A phenylalanine on one of the target's helices sits at the heart of this binding site, with several side chains of a nanobody gathered around its ring. The target is a putative nucleotidyltransferase from Bacteroidota, possibly just one domain of it. Every structure and binding effect here comes from computation, not experiment.

The target: MEIINIHTKTLERLCQKYSVKRMYVFGSVTTPLFTQESDLDFLIDFDDKLDFATYANNFFLLQEELSNLFHRKIDLITEKSLRNPYLIESINASKKMIYGSE

The starting nanobody: QVQLAESGGGLVQAGGSLRLSCAASGRTESILIMGWFRQAPGKERDFVAGIEVKGGSTYYADSVKGRFTITRDNYKNTLYLQMDSLKPEDTAVYYCKGLYRSDYYGIFSTVWGQGTLVTVSS

Here is the predicted structure of the unmutated complex.
Amino acid sequence: MEIINIHTKTLERLCQKYSVKRMYVFGSVTTPLFTQESDLDFLIDFDDKLDFATYANNFFLLQEELSNLFHRKIDLITEKSLRNPYLIESINASKKMIYGSE
Amino acid sequence: QVQLAESGGGLVQAGGSLRLSCAASGRTESILIMGWFRQAPGKERDFVAGIEVKGGSTYYADSVKGRFTITRDNYKNTLYLQMDSLKPEDTAVYYCKGLYRSDYYGIFSTVWGQGTLVTVSS
Repeated sequence: MEIINIHTKTLERLCQKYSVKRMYVFGSVTTPLFTQESDLDFLIDFDDKLDFATYANNFFLLQEELSNLFHRKIDLITEKSLRNPYLIESINASKKMIYGSE
Repeated sequence: QVQLAESGGGLVQAGGSLRLSCAASGRTESILIMGWFRQAPGKERDFVAGIEVKGGSTYYADSVKGRFTITRDNYKNTLYLQMDSLKPEDTAVYYCKGLYRSDYYGIFSTVWGQGTLVTVSS
């Protein structure tokens, strides 16, 4: 989690820039197993008012900006695309909100 | 799956022009966004230009606005980047990136091409 906390202000600016309503991290970054070679897993929810074209473009750009910020592969998943109940359970078990509110 | 292959890179004098191509193959009907990124030696990969497939909306980095034009041929599933008024600082490996909808669970997936080198000499 320390790598996330270092970049809190930049993450806030990116979320505002790309209309992200909520952002979580999950997976290894929330555990002692996290290393310099680990991927970063983000779960996001965009503003409900975005049209689909803007939503897709913001996803496209945000993923690369996060990769540049953290110097590693970014797995970016939207809440609206989650359907696998086992994946949902796994994410919910480890997720930690880093931007936004319920 | 989707695969991307870039071509058209090369050596050109400053002030010159090049046209890059990115051929998409596989499940190309699922592609939502295509774009160009570039990476200069020792630098991060930066956004250049993007196009929304369905609506045709285009987006450009400030550094290339007015000089570069992104277009797409819907029938050939080929993305183009027309680069005019080239500068030495445009020297980079140019990568094509695609965002597509996976059939499985409706999740977005992304794919990169292998890159094509553009060298702009002064």

Numbering runs sequentially along each chain, with no antibody scheme. That central phenylalanine is the target's F60. Edits always refer to the nanobody, and each variant is made from, and compared with, the best design so far.

## Positions 35 and 59

What happens with G35Y in CDR1 and Y59Q in CDR2? The pair is predicted to weaken binding and is dropped. Originally, G35 grazes the target's F60 and Y59 rests against the target's N57. The variant has no reliable pose, so crowding at 35 and the missing ring at 59 are both only possible causes.

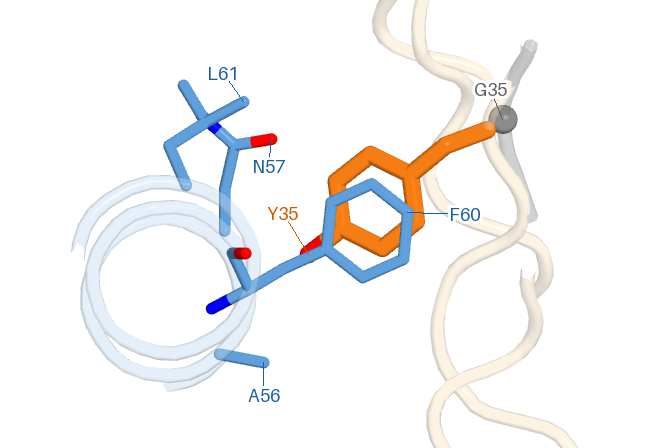
G35Y laid onto the earlier pose near target A56, N57, F60 and L61, with the old side chain gray, the new orange and the target blue. Each close-up shows one of several predicted models, with close polar atoms joined by dashes; the text counts only contacts that most of the models share.

## Tyrosine and leucine in CDR3

How do L99Y and Y104L fare? This variant is expected to be a weaker binder and is set aside. L99 normally nestles against the target's A56, F59 and F60, while Y104 has no lasting contact. That makes L99Y the likelier cause, though the model cannot place the variant with confidence.

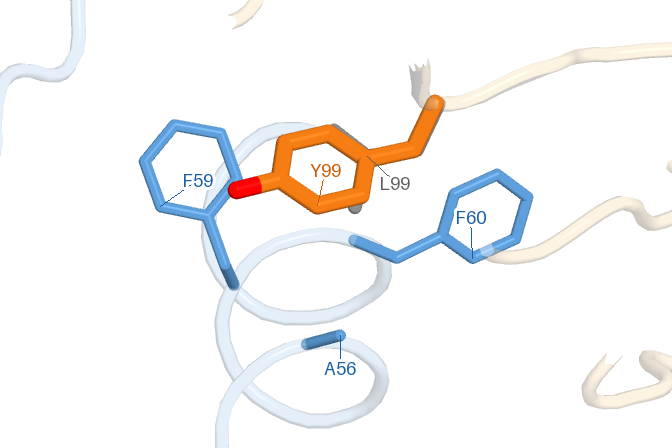
L99Y laid onto the earlier pose beside target A56, F59 and F60.

## Positions 101 and 108

What about R101M with F108Y, both in CDR3? They are computed to be unfavorable and are not kept. R101 only brushes the target's F52, whereas F108 lies against target F52, Y55 and F59. A hydroxyl may suit that aromatic patch poorly, but no dependable pose emerges to show it.

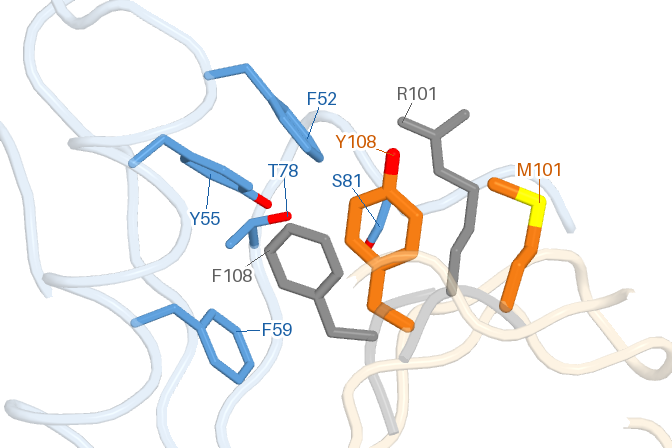
F108Y and R101M near target F52, Y55, F59 and S81.

## A hydroxyl and a methyl

What do Y59F and G106A do? Together they are predicted to strengthen binding, and both carry forward. The nanobody's ring at 59 still meets the target's N57, and A106 skims the target's S81 as glycine did. These unchanged contacts do not explain the gain.

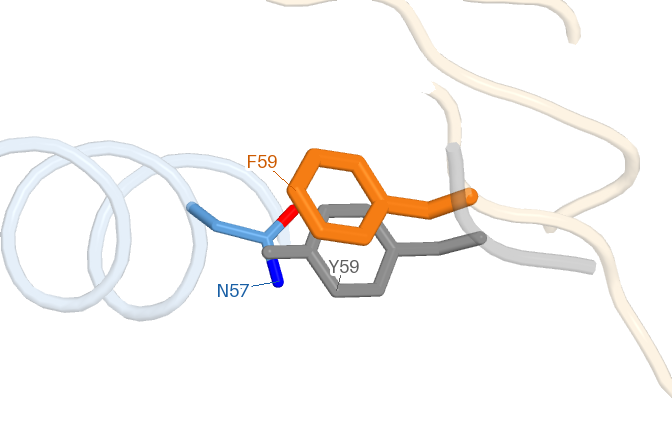
Y59F beside target N57.

## Arginine at 99

Can L99R work? It is computed to be strongly unfavorable, so leucine stays. No convincing pose remains, plausibly because a long, charged side chain is a poor match for the nonpolar surface of target A56, F59 and F60.

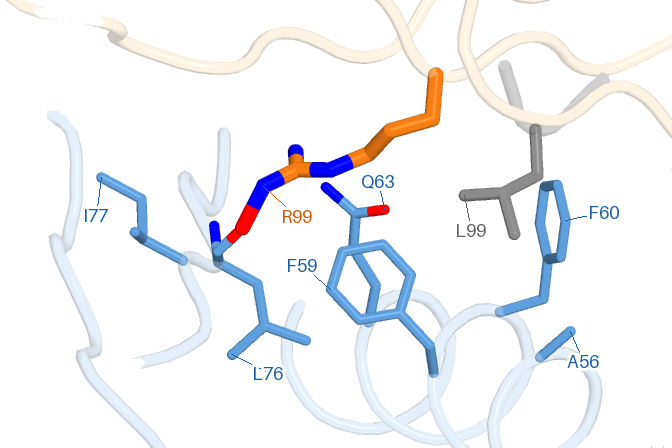
L99R among target A56, F59, F60 and Q63.

## Serine at 35

How does G35S do by itself? The variant is expected to be a much weaker binder and is discarded. Glycine lies just within reach of the target's F60, and with serine the placement becomes uncertain. There may be no room for even a small side chain here.

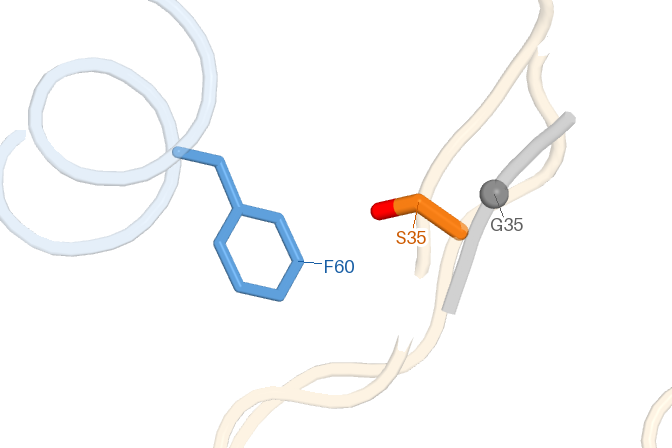
G35S next to target F60.

## Positions 35 and 99

What if G35L is paired with L99W? The combination is predicted to weaken binding sharply, and neither edit stays. Both add nonpolar bulk where the original residues already reach the target's F60. Overcrowding is a reasonable guess, although there is no trustworthy pose to inspect.

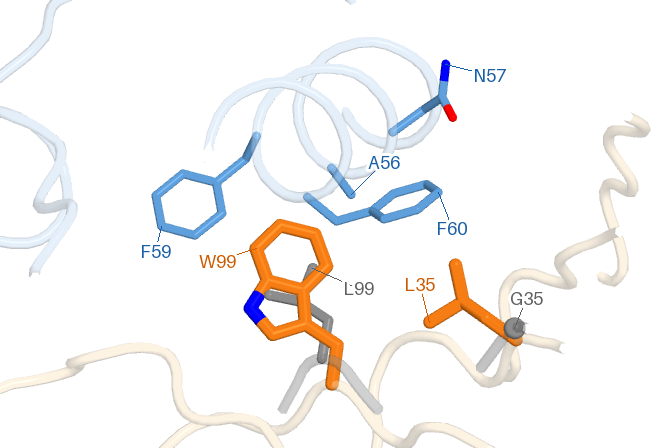
L99W and G35L near target A56, N57, F59 and F60.

## Phenylalanine and glutamate in CDR3

Where do L99F and D103E lead? They are computed to be highly unfavorable and are left behind, with the pose unresolved. D103 has no regular partner on the target, so suspicion falls on L99F. A flat ring may not fit against target A56, F59 and F60 as branched leucine does.

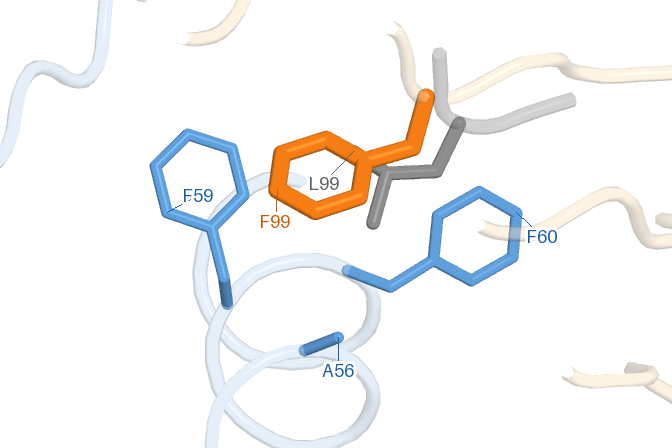
L99F beside target A56, F59 and F60.

## Valine at 33

What does I33V in CDR1 change? It is predicted to strengthen binding and joins the best design so far. Valine meets the same target residues as isoleucine, A56, N57 and F60, while the nanobody's Y105 loses touch with target N84. The contacts offer no clear explanation, but a shorter side chain may sit more easily against the helix.

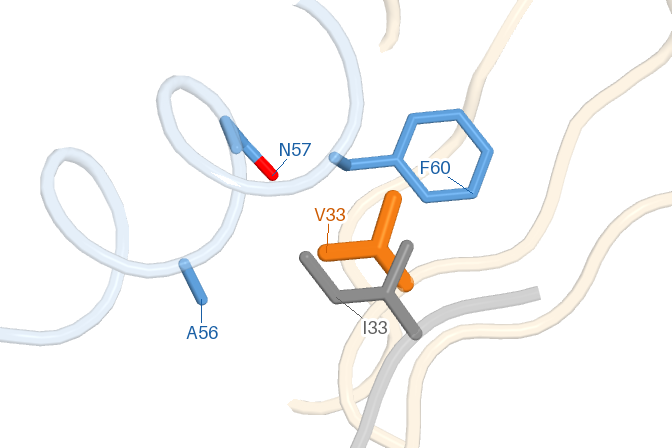
I33V against target A56, N57 and F60.

## Positions 33 and 105

How about V33L with Y105F? This variant is expected to be a far weaker binder, has no settled pose and is dropped. Y105 has no consistent contact at this stage, while V33 presses on target A56, N57 and F60. Leucine branches farther from the backbone than valine or isoleucine, which may spoil that fit.

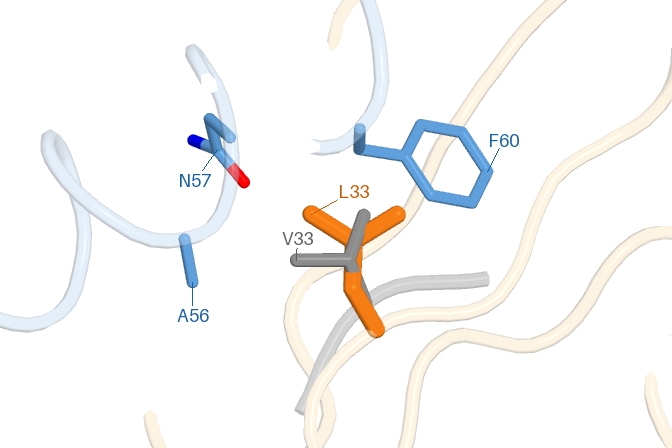
V33L near target A56, N57 and F60.

## Leucine at 108

What is the effect of F108L? The edit is computed to be favorable and is retained. Leucine gives up the target's F52 but holds on to target Y55 and F59. Elsewhere, the nanobody's R45 reaches target E64, and its Y105 regains target N84. A smaller side chain may let the whole nanobody seat better.

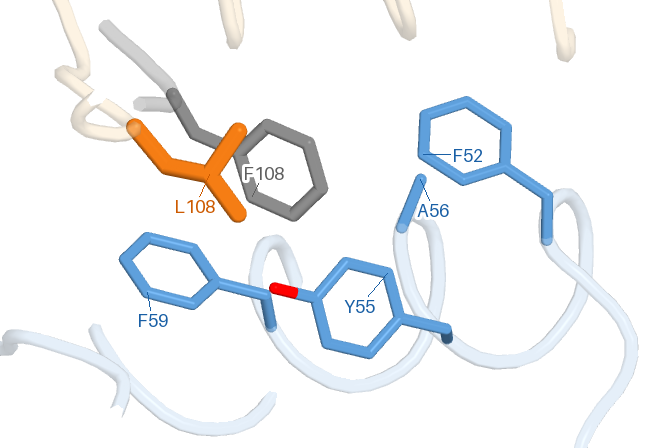
F108L beside target F52, Y55, A56 and F59.

## Positions 52 and 54

What comes of E52N and K54G in CDR2? The result is expected to be a stronger binder, and both edits stay. E52 simply leans on the target's A53. Asparagine keeps that contact and, with an amide that can donate as well as accept, hydrogen-bonds to the A53 backbone and to target N57. Position 54 stays clear of the target, so N52 is the likelier contributor.

Farther off, the nanobody's K97 gains a salt bridge to target E64, and its E44 a hydrogen bond to target H71. Its R45 and T110 let go of target E64 and Q63, respectively.

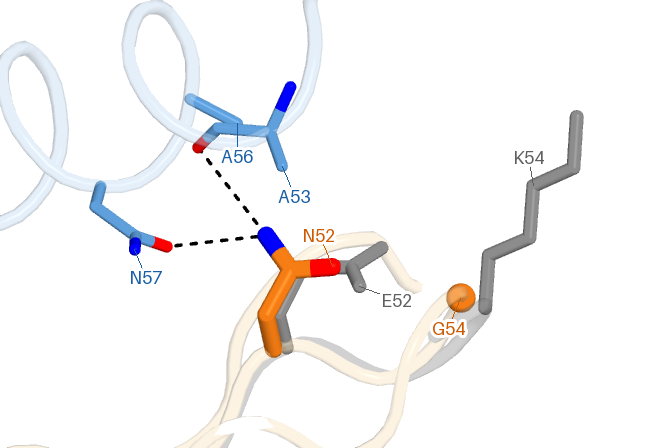
E52N and K54G near target A53, A56 and N57.

## Valine at 59

Will F59V suit the nanobody's CDR2? It is predicted to weaken binding greatly, so phenylalanine remains. The ring by now spans target N57 and L61. Valine is probably too short to cover them, and the variant finds no clear pose.

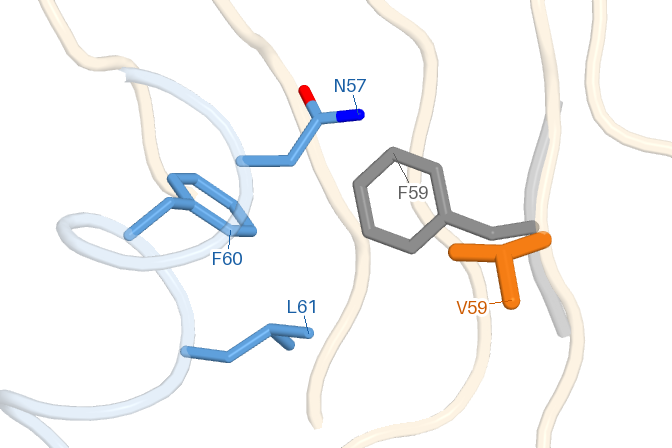
F59V laid onto the earlier pose near target N57, F60 and L61.

## Positions 55 and 107

How do G55D in CDR2 and I107L in CDR3 compare? They are computed to be favorable and carry forward together. D55 comes into light contact with the target's A53, and L107 brushes target I77 as well as S81. The nanobody's N52 also settles against target N57, and its T110 recovers a hydrogen bond to target Q63. Neither edit can be credited alone.

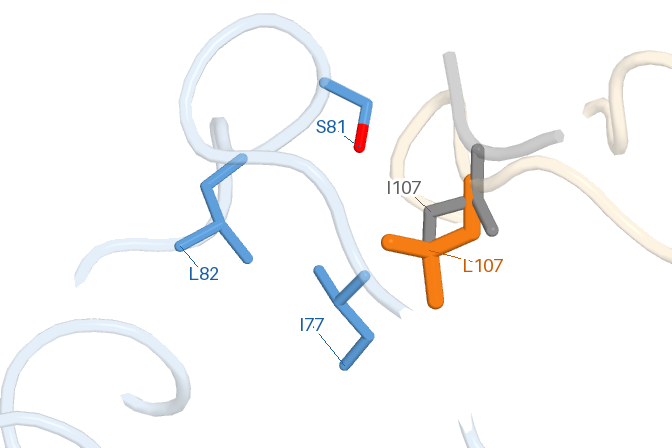
I107L near target I77, S81 and L82.

## Neighbors in CDR3

What follows from Y105T and A106G? The pair is predicted to strengthen binding and is adopted. Threonine gives up tyrosine's contact with target N84, glycine still skims target S81, and the nanobody's T110 loses its bond to target Q63. However, L107 now rests properly on target I77, so a slimmer, more flexible loop may favor that nonpolar contact.

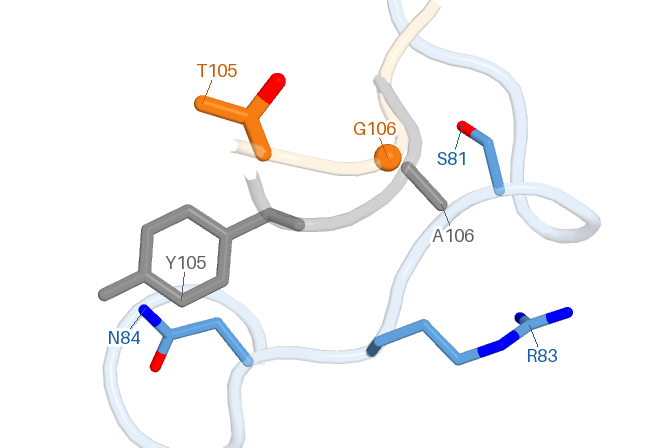
Y105T and A106G near target S81, R83 and N84.

## Positions 52 and 106

What does N52F do alongside G106A? The variant is expected to be a much weaker binder and is not kept. The new ring lies on target A53 and A56 but cannot make asparagine's hydrogen bonds to target A53 and N57. A106 remains marginal at target S81, so the lost bonds are the likelier cause.

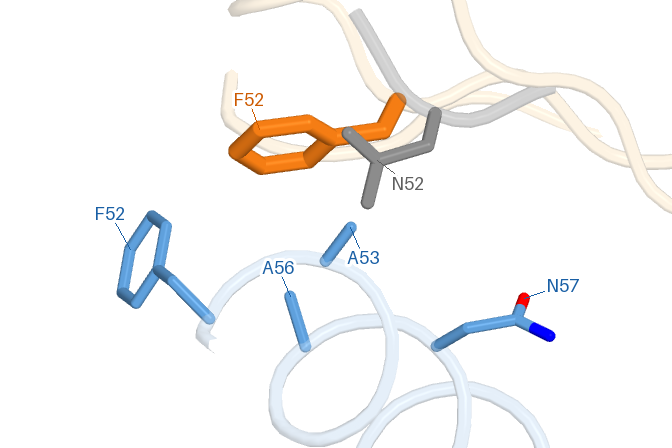
N52F among target F52, A53, A56 and N57.

## Positions 59 and 108

What happens when F59Y and L108F go in together? They are computed to be strongly unfavorable and are discarded. The nanobody's Y59 hydrogen-bonds to target N57 but loses phenylalanine's contacts with target F60 and L61. F108 reaches target F52 again, and the nanobody's R45 forms a salt bridge to target E64, yet these additions evidently do not compensate.

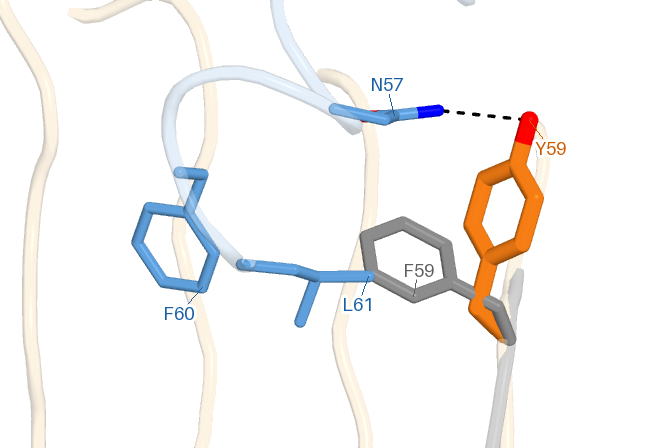
F59Y beside target N57, F60 and L61.

## Positions 30 and 59

And F59Y with S30T in CDR1? This pair is predicted to weaken binding and is dropped. Position 30 stays off the target, and the nanobody's T110 regains its bond to target Q63. Tyrosine again trades packing on target F60 and L61 for a hydrogen bond to N57, apparently a poor exchange. The milder loss suggests that L108F added to the previous variant's penalty.

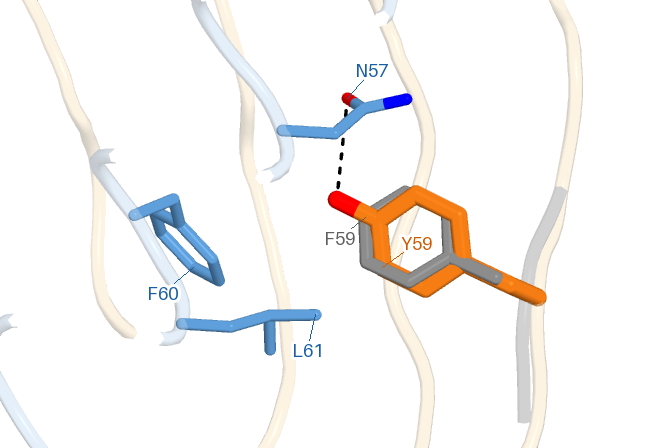
F59Y near target N57, F60 and L61.

## What this target wants

The best design overall is the one reached with Y105T and A106G. It carries I33V, E52N, K54G, G55D, Y59F, Y105T, I107L and F108L, has a confidently modelled interface, and is expected to be a much stronger binder than the start.

Its sequence: QVQLAESGGGLVQAGGSLRLSCAASGRTESILVMGWFRQAPGKERDFVAGINVGDGSTFYADSVKGRFTITRDNYKNTLYLQMDSLKPEDTAVYYCKGLYRSDYTGLLSTVWGQGTLVTVSS

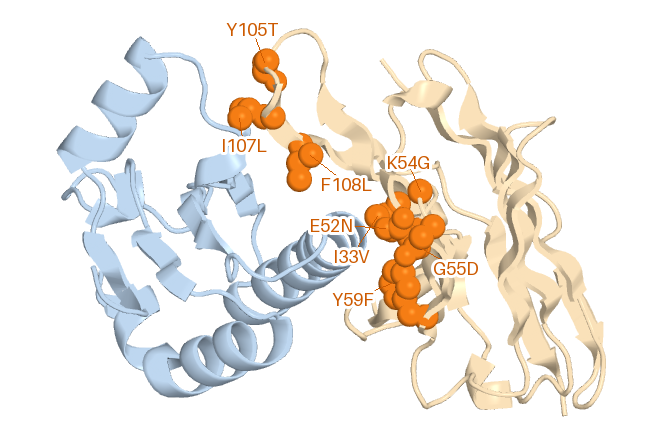
The final complex, with the target pale blue, the nanobody pale orange and side chains that differ from the start as orange spheres.

The predictions favor a close, nonpolar fit around the target's F60, using the nanobody's valine at 33, glycine at 35, phenylalanine at 59 and leucine at 99. Leucine at 108 suits target Y55 and F59, and leucine at 107 reaches target I77. At nanobody position 52, they favor asparagine, which hydrogen-bonds to target A53 and N57.

The nanobody's unedited L32, K97 and framework residues F37, E44, R45, F47 and W112 complete the modelled interface, with K97 bonding to the target's F60 backbone and E64.

On the nanobody, the predictions argue against any side chain at 35, a ring or charge at 99, a ring at 52 or 108, and a short or hydroxyl-bearing residue at 59, though several of these were seen only in paired edits. On this surface, they favor a snug fit over extra bulk.